Side-chain changes in a minibinder against a PaaI family thioesterase

The target is a PaaI family thioesterase from a Myxococcales bacterium.

Target sequence: MASPTPPLERDAQQRVMAYATTLPFLVRCGYQLSECVPGEARGELVVTDALAGGTGQLNGTELYGLLDCTAWFAVALMLGPEEAAVTHDAHFSIAATAPVHSTVSFHARVEKRGRTLAFVSVEARTGERLVARATITKSIISLAQRLRHAPQA

Starting binder: GYLVEARVNGRPPQTFRFDSKEDLRRLFRFLASMYADRDDVEMEVDDDGDRITARLTVDDDDDDEEVTVDFTIVDDDD

Modelled complex:
Amino acid sequence: MASPTPPLERDAQQRVMAYATTLPFLVRCGYQLSECVPGEARGELVVTDALAGGTGQLNGTELYGLLDCTAWFAVALMLGPEEAAVTHDAHFSIAATAPVHSTVSFHARVEKRGRTLAFVSVEARTGERLVARATITKSIISLAQRLRHAPQA
Amino acid sequence: GYLVEARVNGRPPQTFRFDSKEDLRRLFRFLASMYADRDDVEMEVDDDGDRITARLTVDDDDDDEEVTVDFTIVDDDD
């Protein structure tokens, strides 16, 4: 009988989730990370008037950024202490609008983690309705290298 | 263990749990590393023996709005 999967490093999970509370972009969007485990993350927000701009729906720029951030959180607990992840490429398919006052849920899954790349799928939904889907590739680099290539978060 | 409440700009807090003071030090070292090249981030810690409070301030240049996260740490070992 195989031993159960090693438990999630709870301390590391708590550090990453606490870090999410400090990110100005996520704070501005009202995004709350609700789940973060190795290879998976979930978050949500309510579309405010400020996020809807003049169209009455969540702006695309925020949507793309939130999909990318959720992808990072899916990778975060797969990184070693000297590793960082930065976006290598992203492909977004926009399927529907997310109107003001709606709740948008984000769900990211790491499909594959190689030595230097992680391939992540992310979806955004209002209820069961698909708003957007993304395929995002993160480069796994040294933490020292990431700091030399700031900016970002 | 330690219960950490993170209150962002006065909003209702999110709660995190850490097993030891060493784990709390790891949290603050981790935050420091994530913000290492940022001159617009400050962290203040106040440890008066019974309670630990910390404030992380991030100045968002995009909209000139300051983000403040107040951490209140309570020793939950009774």
């Amino acid at each position: 009988m195989a031993s159960p999967t090693p438990p999630l490093e709870r301390d590391a999970q708590q550090r990453v989730m606490a870090y999410a509370t400090t990110l100005p972009f996520l704070v501005r969007c009202g995004y709350q990370l609700s789940e973060c485990v190795p290879g998976e993350a979930r978050g949500e927000l309510v579309v405010t008037d400020a996020l809807a701009g003049g169209t009455g729906q969540l702006n695309g720029t925020e949507l793309y950024g939130l999909l990318d951030c959720t992808a990072w959180f899916a990778v975060a607990l797969m990184l070693g202490p000297e590793e960082a992840a930065v976006t290598h490429d992203a492909h977004f398919s926009i399927a529907a609008t997310a109107p003001v006052h709606s709740t948008v849920s984000f769900h990211a899954r790491v499909e594959k983690r190689g030595r230097t790349l992680a391939f992540v799928s992310v979806e955004a939904r209002t209820g069961e309705r698909l708003v957007a889907r993304a395929t995002i590739t993160k480069s796994i680099i040294s933490l020292a290298q990431r700091l030399r290539h700031a900016p970002q978060a | 263990g330690y219960l950490v409440e993170a209150r962002v700009n006065g909003r209702p807090p999110q709660t995190f749990r850490f097993d030891s003071k060493e784990d709390l030090r790891r949290l603050f070292r981790f935050l420091a590393s994530m913000y290492a090249d940022r001159d617009d981030v400050e962290m203040e810690v106040d440890d008066d023996g019974d309670r630990i409070t910390a404030r992380l301030t991030v100045d968002d240049d995009d909209d000139d709005e300051e983000v403040t996260v107040d951490f209140t740490i309570v020793d939950d070992d009774d």

Every structure and verdict here comes from prediction, and no affinity has been measured.

Design 1. The starting binder, our first incumbent, receives Phe16Val + Asp23Met + Leu31Phe + Leu56Ile. Phe16, on strand 2, lies against target Gln14, Met17, Ala18 and Thr21. On helix 1, Asp23 meets target Asp11 and Leu31 meets target Tyr19, while Leu56 on strand 4 touches target Thr22. The combination is predicted to be very damaging, and no reliable complex emerges. Valine may be too small to replace the ring, but any of the four changes could be responsible.

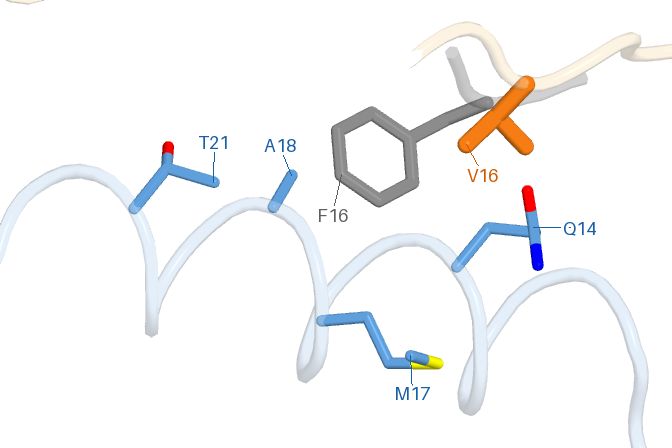
Phe16Val overlaid on the earlier pose, with the old side chain gray, the new one orange, and target Gln14, Met17, Ala18 and Thr21 blue. Throughout, dashed lines are the polar contacts of just the one model drawn; a bond that most other predictions lack is treated as absent in the text.

Design 2. Phe16Tyr + Asp60Gly adds a hydroxyl to that ring and removes a strand 4 side chain resting on target Pro24. It scores far below the incumbent. Tyr16 keeps target Gln14 and Ala18 but loses Met17 and Thr21, and Gly60 only grazes the proline. Thinner packing at both sites may explain the drop.

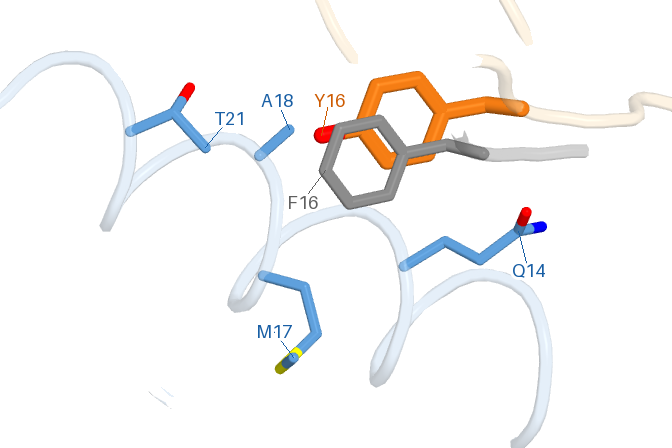
Phe16Tyr with target Gln14, Met17, Ala18 and Thr21.

Design 3. Phe18His + Leu31Met alters a strand 2 ring lying against target Gln14 and Arg15, along with the leucine beside target Tyr19. By the model, this design is much less likely to bind, and its placement is uncertain. The more polar histidine may cover those side chains poorly, though methionine could also contribute.

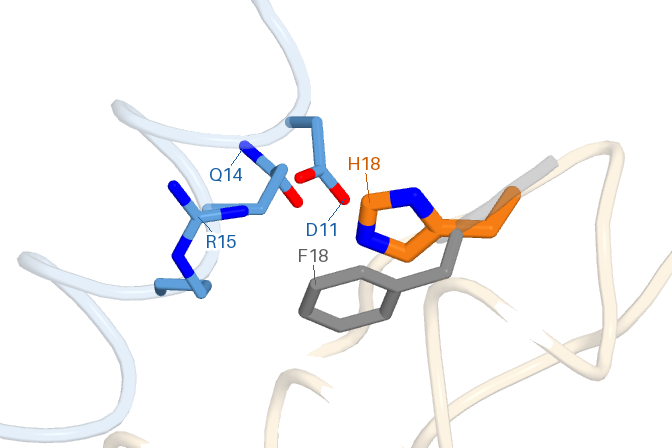
Phe18His overlaid on the earlier pose, with target Asp11, Gln14 and Arg15.

Design 4. Asp19Ser changes a binder loop residue that has no steady contact with the target. It is expected to help and becomes the incumbent. Ser19 hydrogen-bonds to target Asp11 through both backbone and side chain, although binder Arg11 loses its hydrogen bond to the backbone of target Val27. A neutral hydroxyl probably suits a carboxylate neighbor that aspartate would repel.

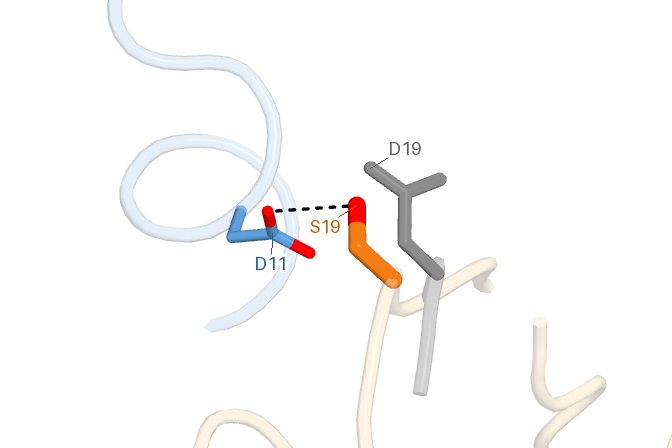
Asp19Ser with target Asp11.

Design 5. Tyr35Lys replaces a helix 1 residue that packs against target Tyr19 and Thr22 and hydrogen-bonds to the threonine's side chain and backbone. The result scores below the incumbent. Lysine keeps both hydrogen bonds, and binder Arg11 regains its own, but the ring's packing is gone. That suggests the position needs a broad surface as well as a donor.

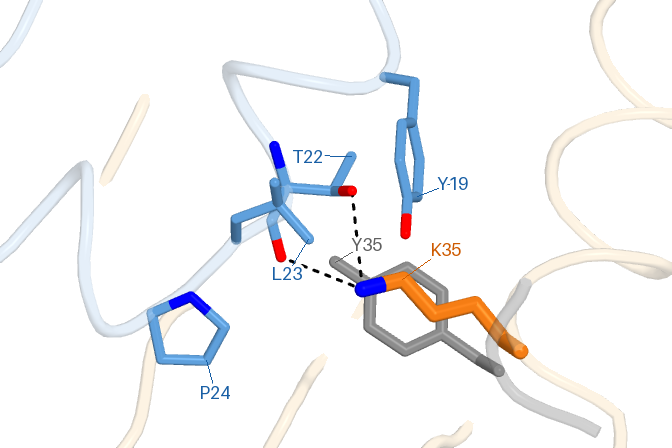
Tyr35Lys with target Tyr19, Thr22, Leu23 and Pro24.

Design 6. Asp23Glu + Leu31Ile lengthens the acid beside target Asp11 and reshapes the side chain against target Tyr19. The pair is predicted to be advantageous, and both changes carry forward. Glu23 remains near Asp11 but now forms a salt bridge with target Arg15, while Ile31 only brushes the tyrosine. Glutamate's extra reach plausibly outweighs that loss and a new close approach of binder Arg26 to the like-charged Arg15, though neither change is tested alone.

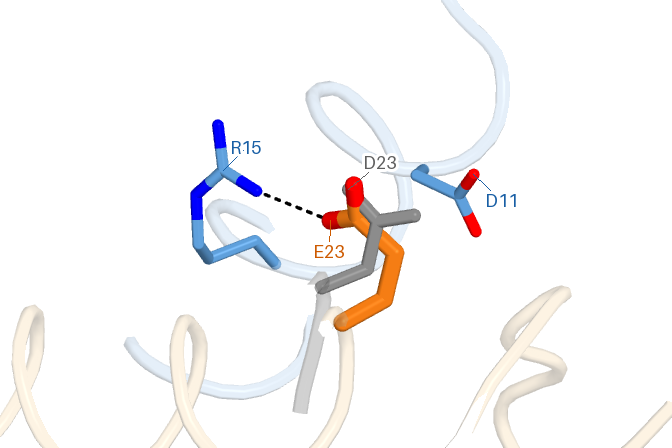
Asp23Glu with target Asp11 and Arg15.

Design 7. Next comes Arg26Asp + Asp37Gly + Arg38Asn + Val58Arg. Arg26, on helix 1, lies against target Arg15, and Val58, on strand 4, against target Pro24. In a loop, Asp37 skims target Leu147 and Ala150, and Arg38 has no lasting contact. The set is expected to hurt badly. Asp26 hardly reaches Arg15, despite its complementary charge. Arg58 touches target Thr22 and Pro24 and hydrogen-bonds to the Thr22 backbone, but binder Val67 loses target Pro24 and Val27. Lost packing may outweigh the new bond.

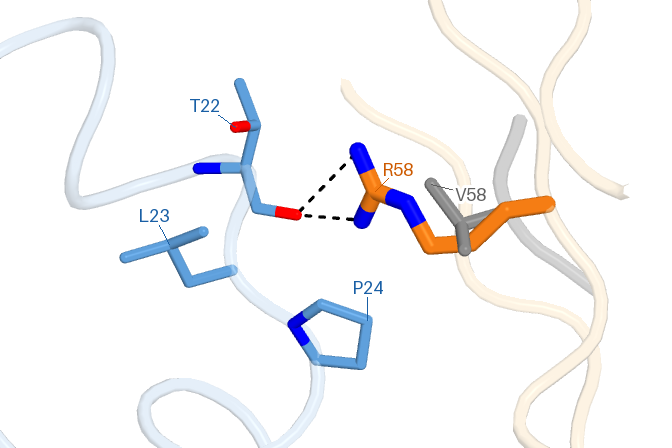
Val58Arg with target Thr22, Leu23 and Pro24.

Design 8. Phe16Asn + Ser19Asn puts amides in place of the ring spanning target Gln14 to Thr21 and the serine bonded to target Asp11. This scores far below the incumbent, with no dependable pose. Asparagine offers little nonpolar surface at 16 and may not reproduce serine's bonding geometry at 19.

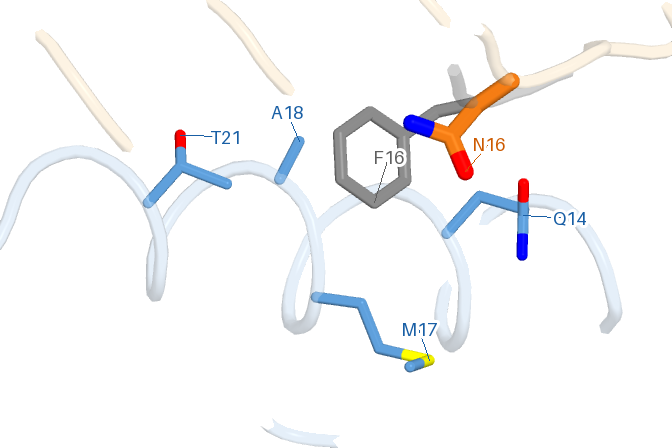
Phe16Asn overlaid on the earlier pose, with target Gln14, Met17, Ala18 and Thr21.

Design 9. Phe30Ile + Val58Ala shrinks two residues, the helix 1 ring against target Arg15 and Tyr19 and the valine on target Pro24. The model finds binding much less likely and cannot settle on a complex. Both replacements are hydrophobic, so size and shape probably matter at one site or both.

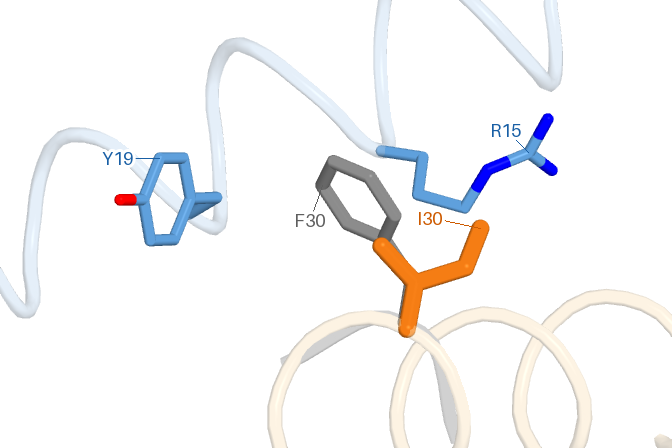
Phe30Ile overlaid on the earlier pose, with target Arg15 and Tyr19.

Design 10. Phe71Tyr adds a hydroxyl to a strand 5 ring touching target Thr22. This alone is predicted to be severely damaging, leaving no trustworthy pose. There may be no room or partner for the hydroxyl, either at the interface or inside the binder.

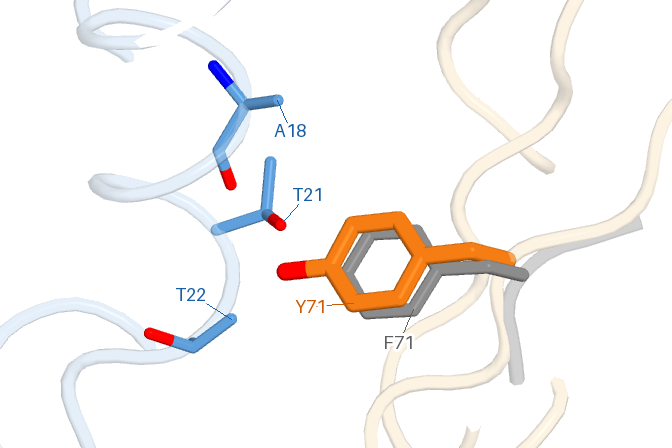
Phe71Tyr overlaid on the earlier pose, with target Ala18, Thr21 and Thr22.

Design 11. Arg17Tyr + Ala36Ile changes a strand 2 residue whose backbone hydrogen-bonds to target Gln14, and a loop residue with no stable target contact. Together they are expected to hurt considerably. The backbone bond survives, and Ile36 grazes target Ala150. However, binder Met34, Tyr35 and Val67 lose their packing on target Trp72, Tyr19 and Pro24, respectively. The added bulk may shift how the binder sits.

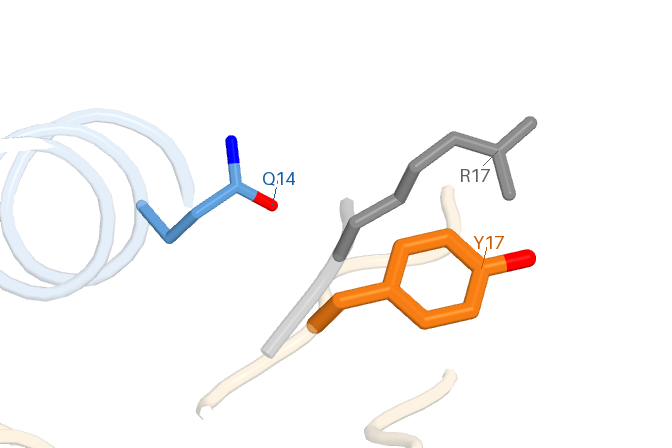
Arg17Tyr with target Gln14.

Design 12. Phe30Trp + Met34Ile enlarges the ring against target Arg15 and Tyr19 and shortens a helix 1 neighbor touching target Tyr19 and Trp72. The incumbent scores far above this variant. Trp30 keeps both partners, but Ile34 misses Trp72, and packing by binder Phe18, Tyr35 and Val67 thins. Binder Arg11 recovers its hydrogen bond, yet the pair seems to fit the surface less closely.

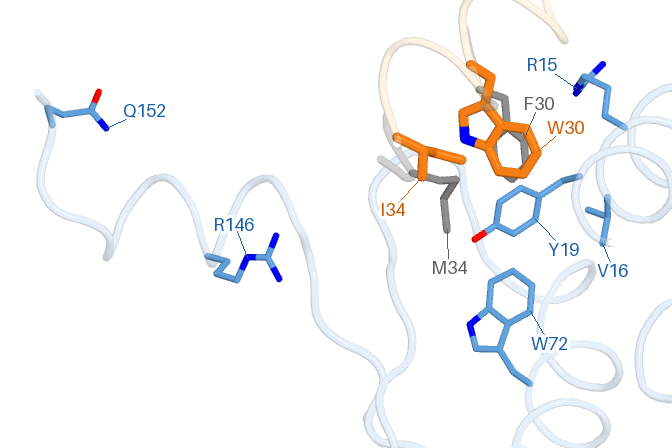
Phe30Trp + Met34Ile with target Arg15, Val16, Tyr19, Trp72, Arg146 and Gln152.

Design 13. Phe16Leu + Val58Trp trades the ring over target Met17 and Ala18 for an aliphatic chain, and puts a large ring where valine meets target Pro24. Binding is far less likely, by the model, and no pose is convincing. Leucine may cover too little, or tryptophan may crowd the proline. Every Phe16 replacement so far has fared poorly, though always alongside other changes.

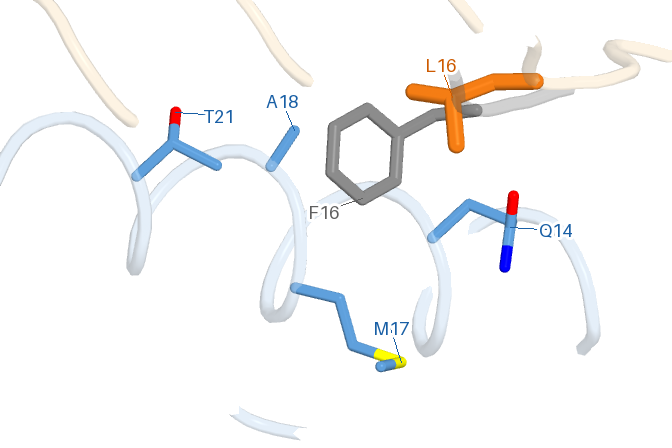
Phe16Leu overlaid on the earlier pose, with target Gln14, Met17, Ala18 and Thr21.

Design 14. Val58Ser makes the residue on target Pro24 smaller and polar. It is predicted to be highly damaging, and the binder finds no clear position. This single change shows that the valine matters to the prediction. Its compact, branched shape probably fits the proline and supports the strand, consistent with the poor results of designs carrying alanine, arginine or tryptophan here.

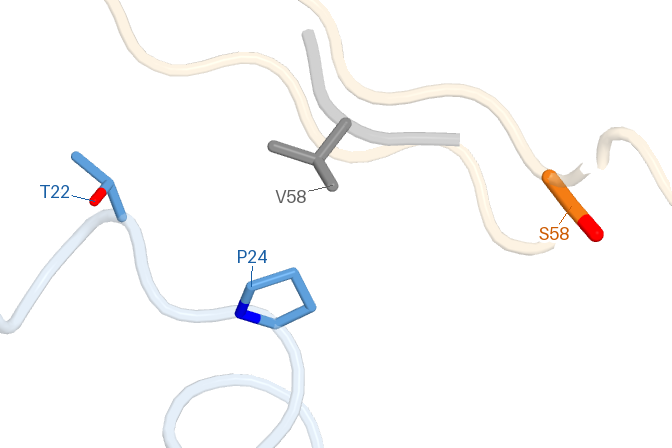
Val58Ser overlaid on the earlier pose, with target Thr22 and Pro24.

Design 15. Leu27Phe + Phe71Ile adds a ring on helix 1, where leucine touches target Arg15, and removes the one beside target Thr22. The design scores far below the incumbent and yields no credible complex. The exchange may disrupt close packing, and together with design 10 it hints that position 71 needs phenylalanine's particular shape.

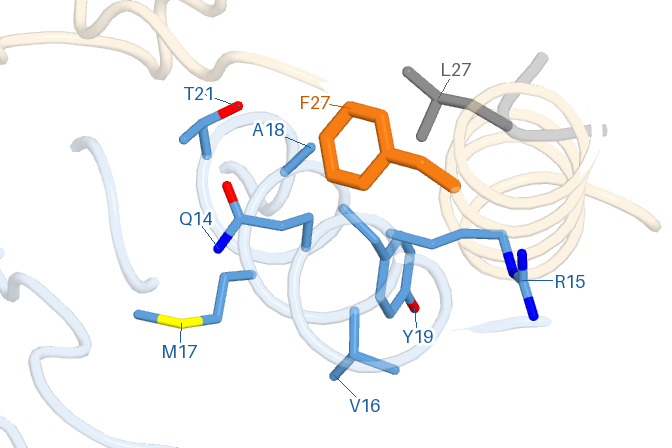
Leu27Phe overlaid on the earlier pose, with target residues including Arg15, Ala18 and Tyr19.

Design 16. Arg17Thr changes only the residue whose backbone bonds to target Gln14. It is predicted to be tolerated, scoring about level, so the incumbent stays. The hydrogen bond persists, as it does with tyrosine. Arginine's side chain thus appears dispensable, which casts some suspicion on Ala36Ile in design 11 without clearing the tyrosine.

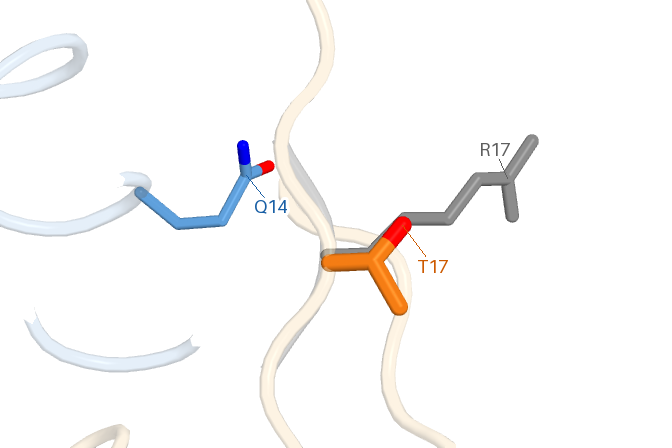
Arg17Thr with target Gln14.

Design 17. In Val8Thr + Ser33Arg + Asp63Asn + Glu65Phe, the strand 1 valine starts against target Thr21 and Val27, and Ser33 on helix 1 skims target Arg146. Neither Asp63, in a loop, nor Glu65, on strand 5, has a steady contact. The set is expected to help and becomes the incumbent. Phe65 packs against target Pro24, Val27 and Arg28, and Thr8 hydrogen-bonds to the Thr21 backbone while still touching Val27. Arg33 only brushes target Leu143 and Leu147, and Asn63 target Arg28. The new ring and hydrogen bond are plausible sources of the gain, but their shares are unknown.

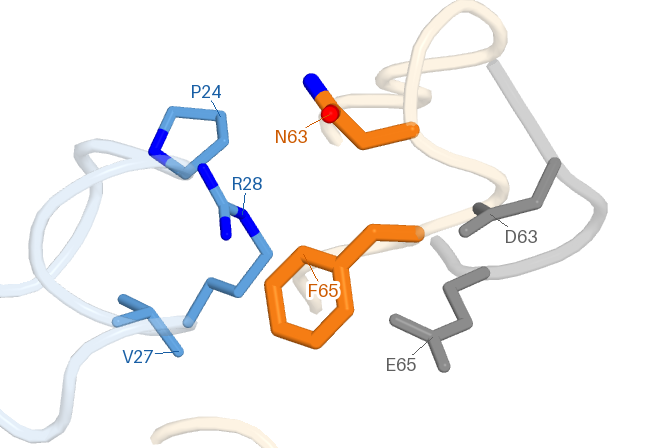
Glu65Phe + Asp63Asn with target Pro24, Val27 and Arg28.

The best overall is design 17, which carries Val8Thr + Asp19Ser + Asp23Glu + Leu31Ile + Ser33Arg + Asp63Asn + Glu65Phe. It scores far above the starting binder, and its interface is confidently predicted.

Final binder: GYLVEARTNGRPPQTFRFSSKEELRRLFRFIARMYADRDDVEMEVDDDGDRITARLTVDDDDNDFEVTVDFTIVDDDD

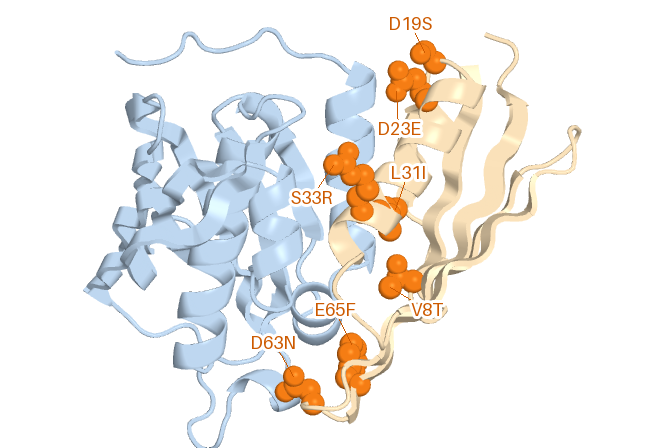
The final complex, with the target pale blue, the binder pale orange and the side chains that differ from the start as orange spheres.

The predictions favor a binder that closely covers the target's stretch from Asp11 to Arg28. Along target Gln14 to Thr22, they favor keeping binder Phe16, Phe18, Phe30, Tyr35 and Phe71, with Leu27 against target Arg15 and Met34 reaching target Trp72. Around target Pro24 and Val27, they favor compact valines at binder positions 58 and 67 and a ring at 65. Single changes support Tyr35, Val58 and Phe71, while the other packing preferences rest on combinations.

Polar groups do best with a specific partner: binder Ser19 with target Asp11, Glu23 with target Arg15, and Thr8 with the target Thr21 backbone. Position 17 appears to contribute through its backbone and accepts threonine. The predictions discourage an acid at binder position 19, added polarity at 58 or 71, resizing well-packed residues, and giving up a ring's packing even when its hydrogen bonds survive.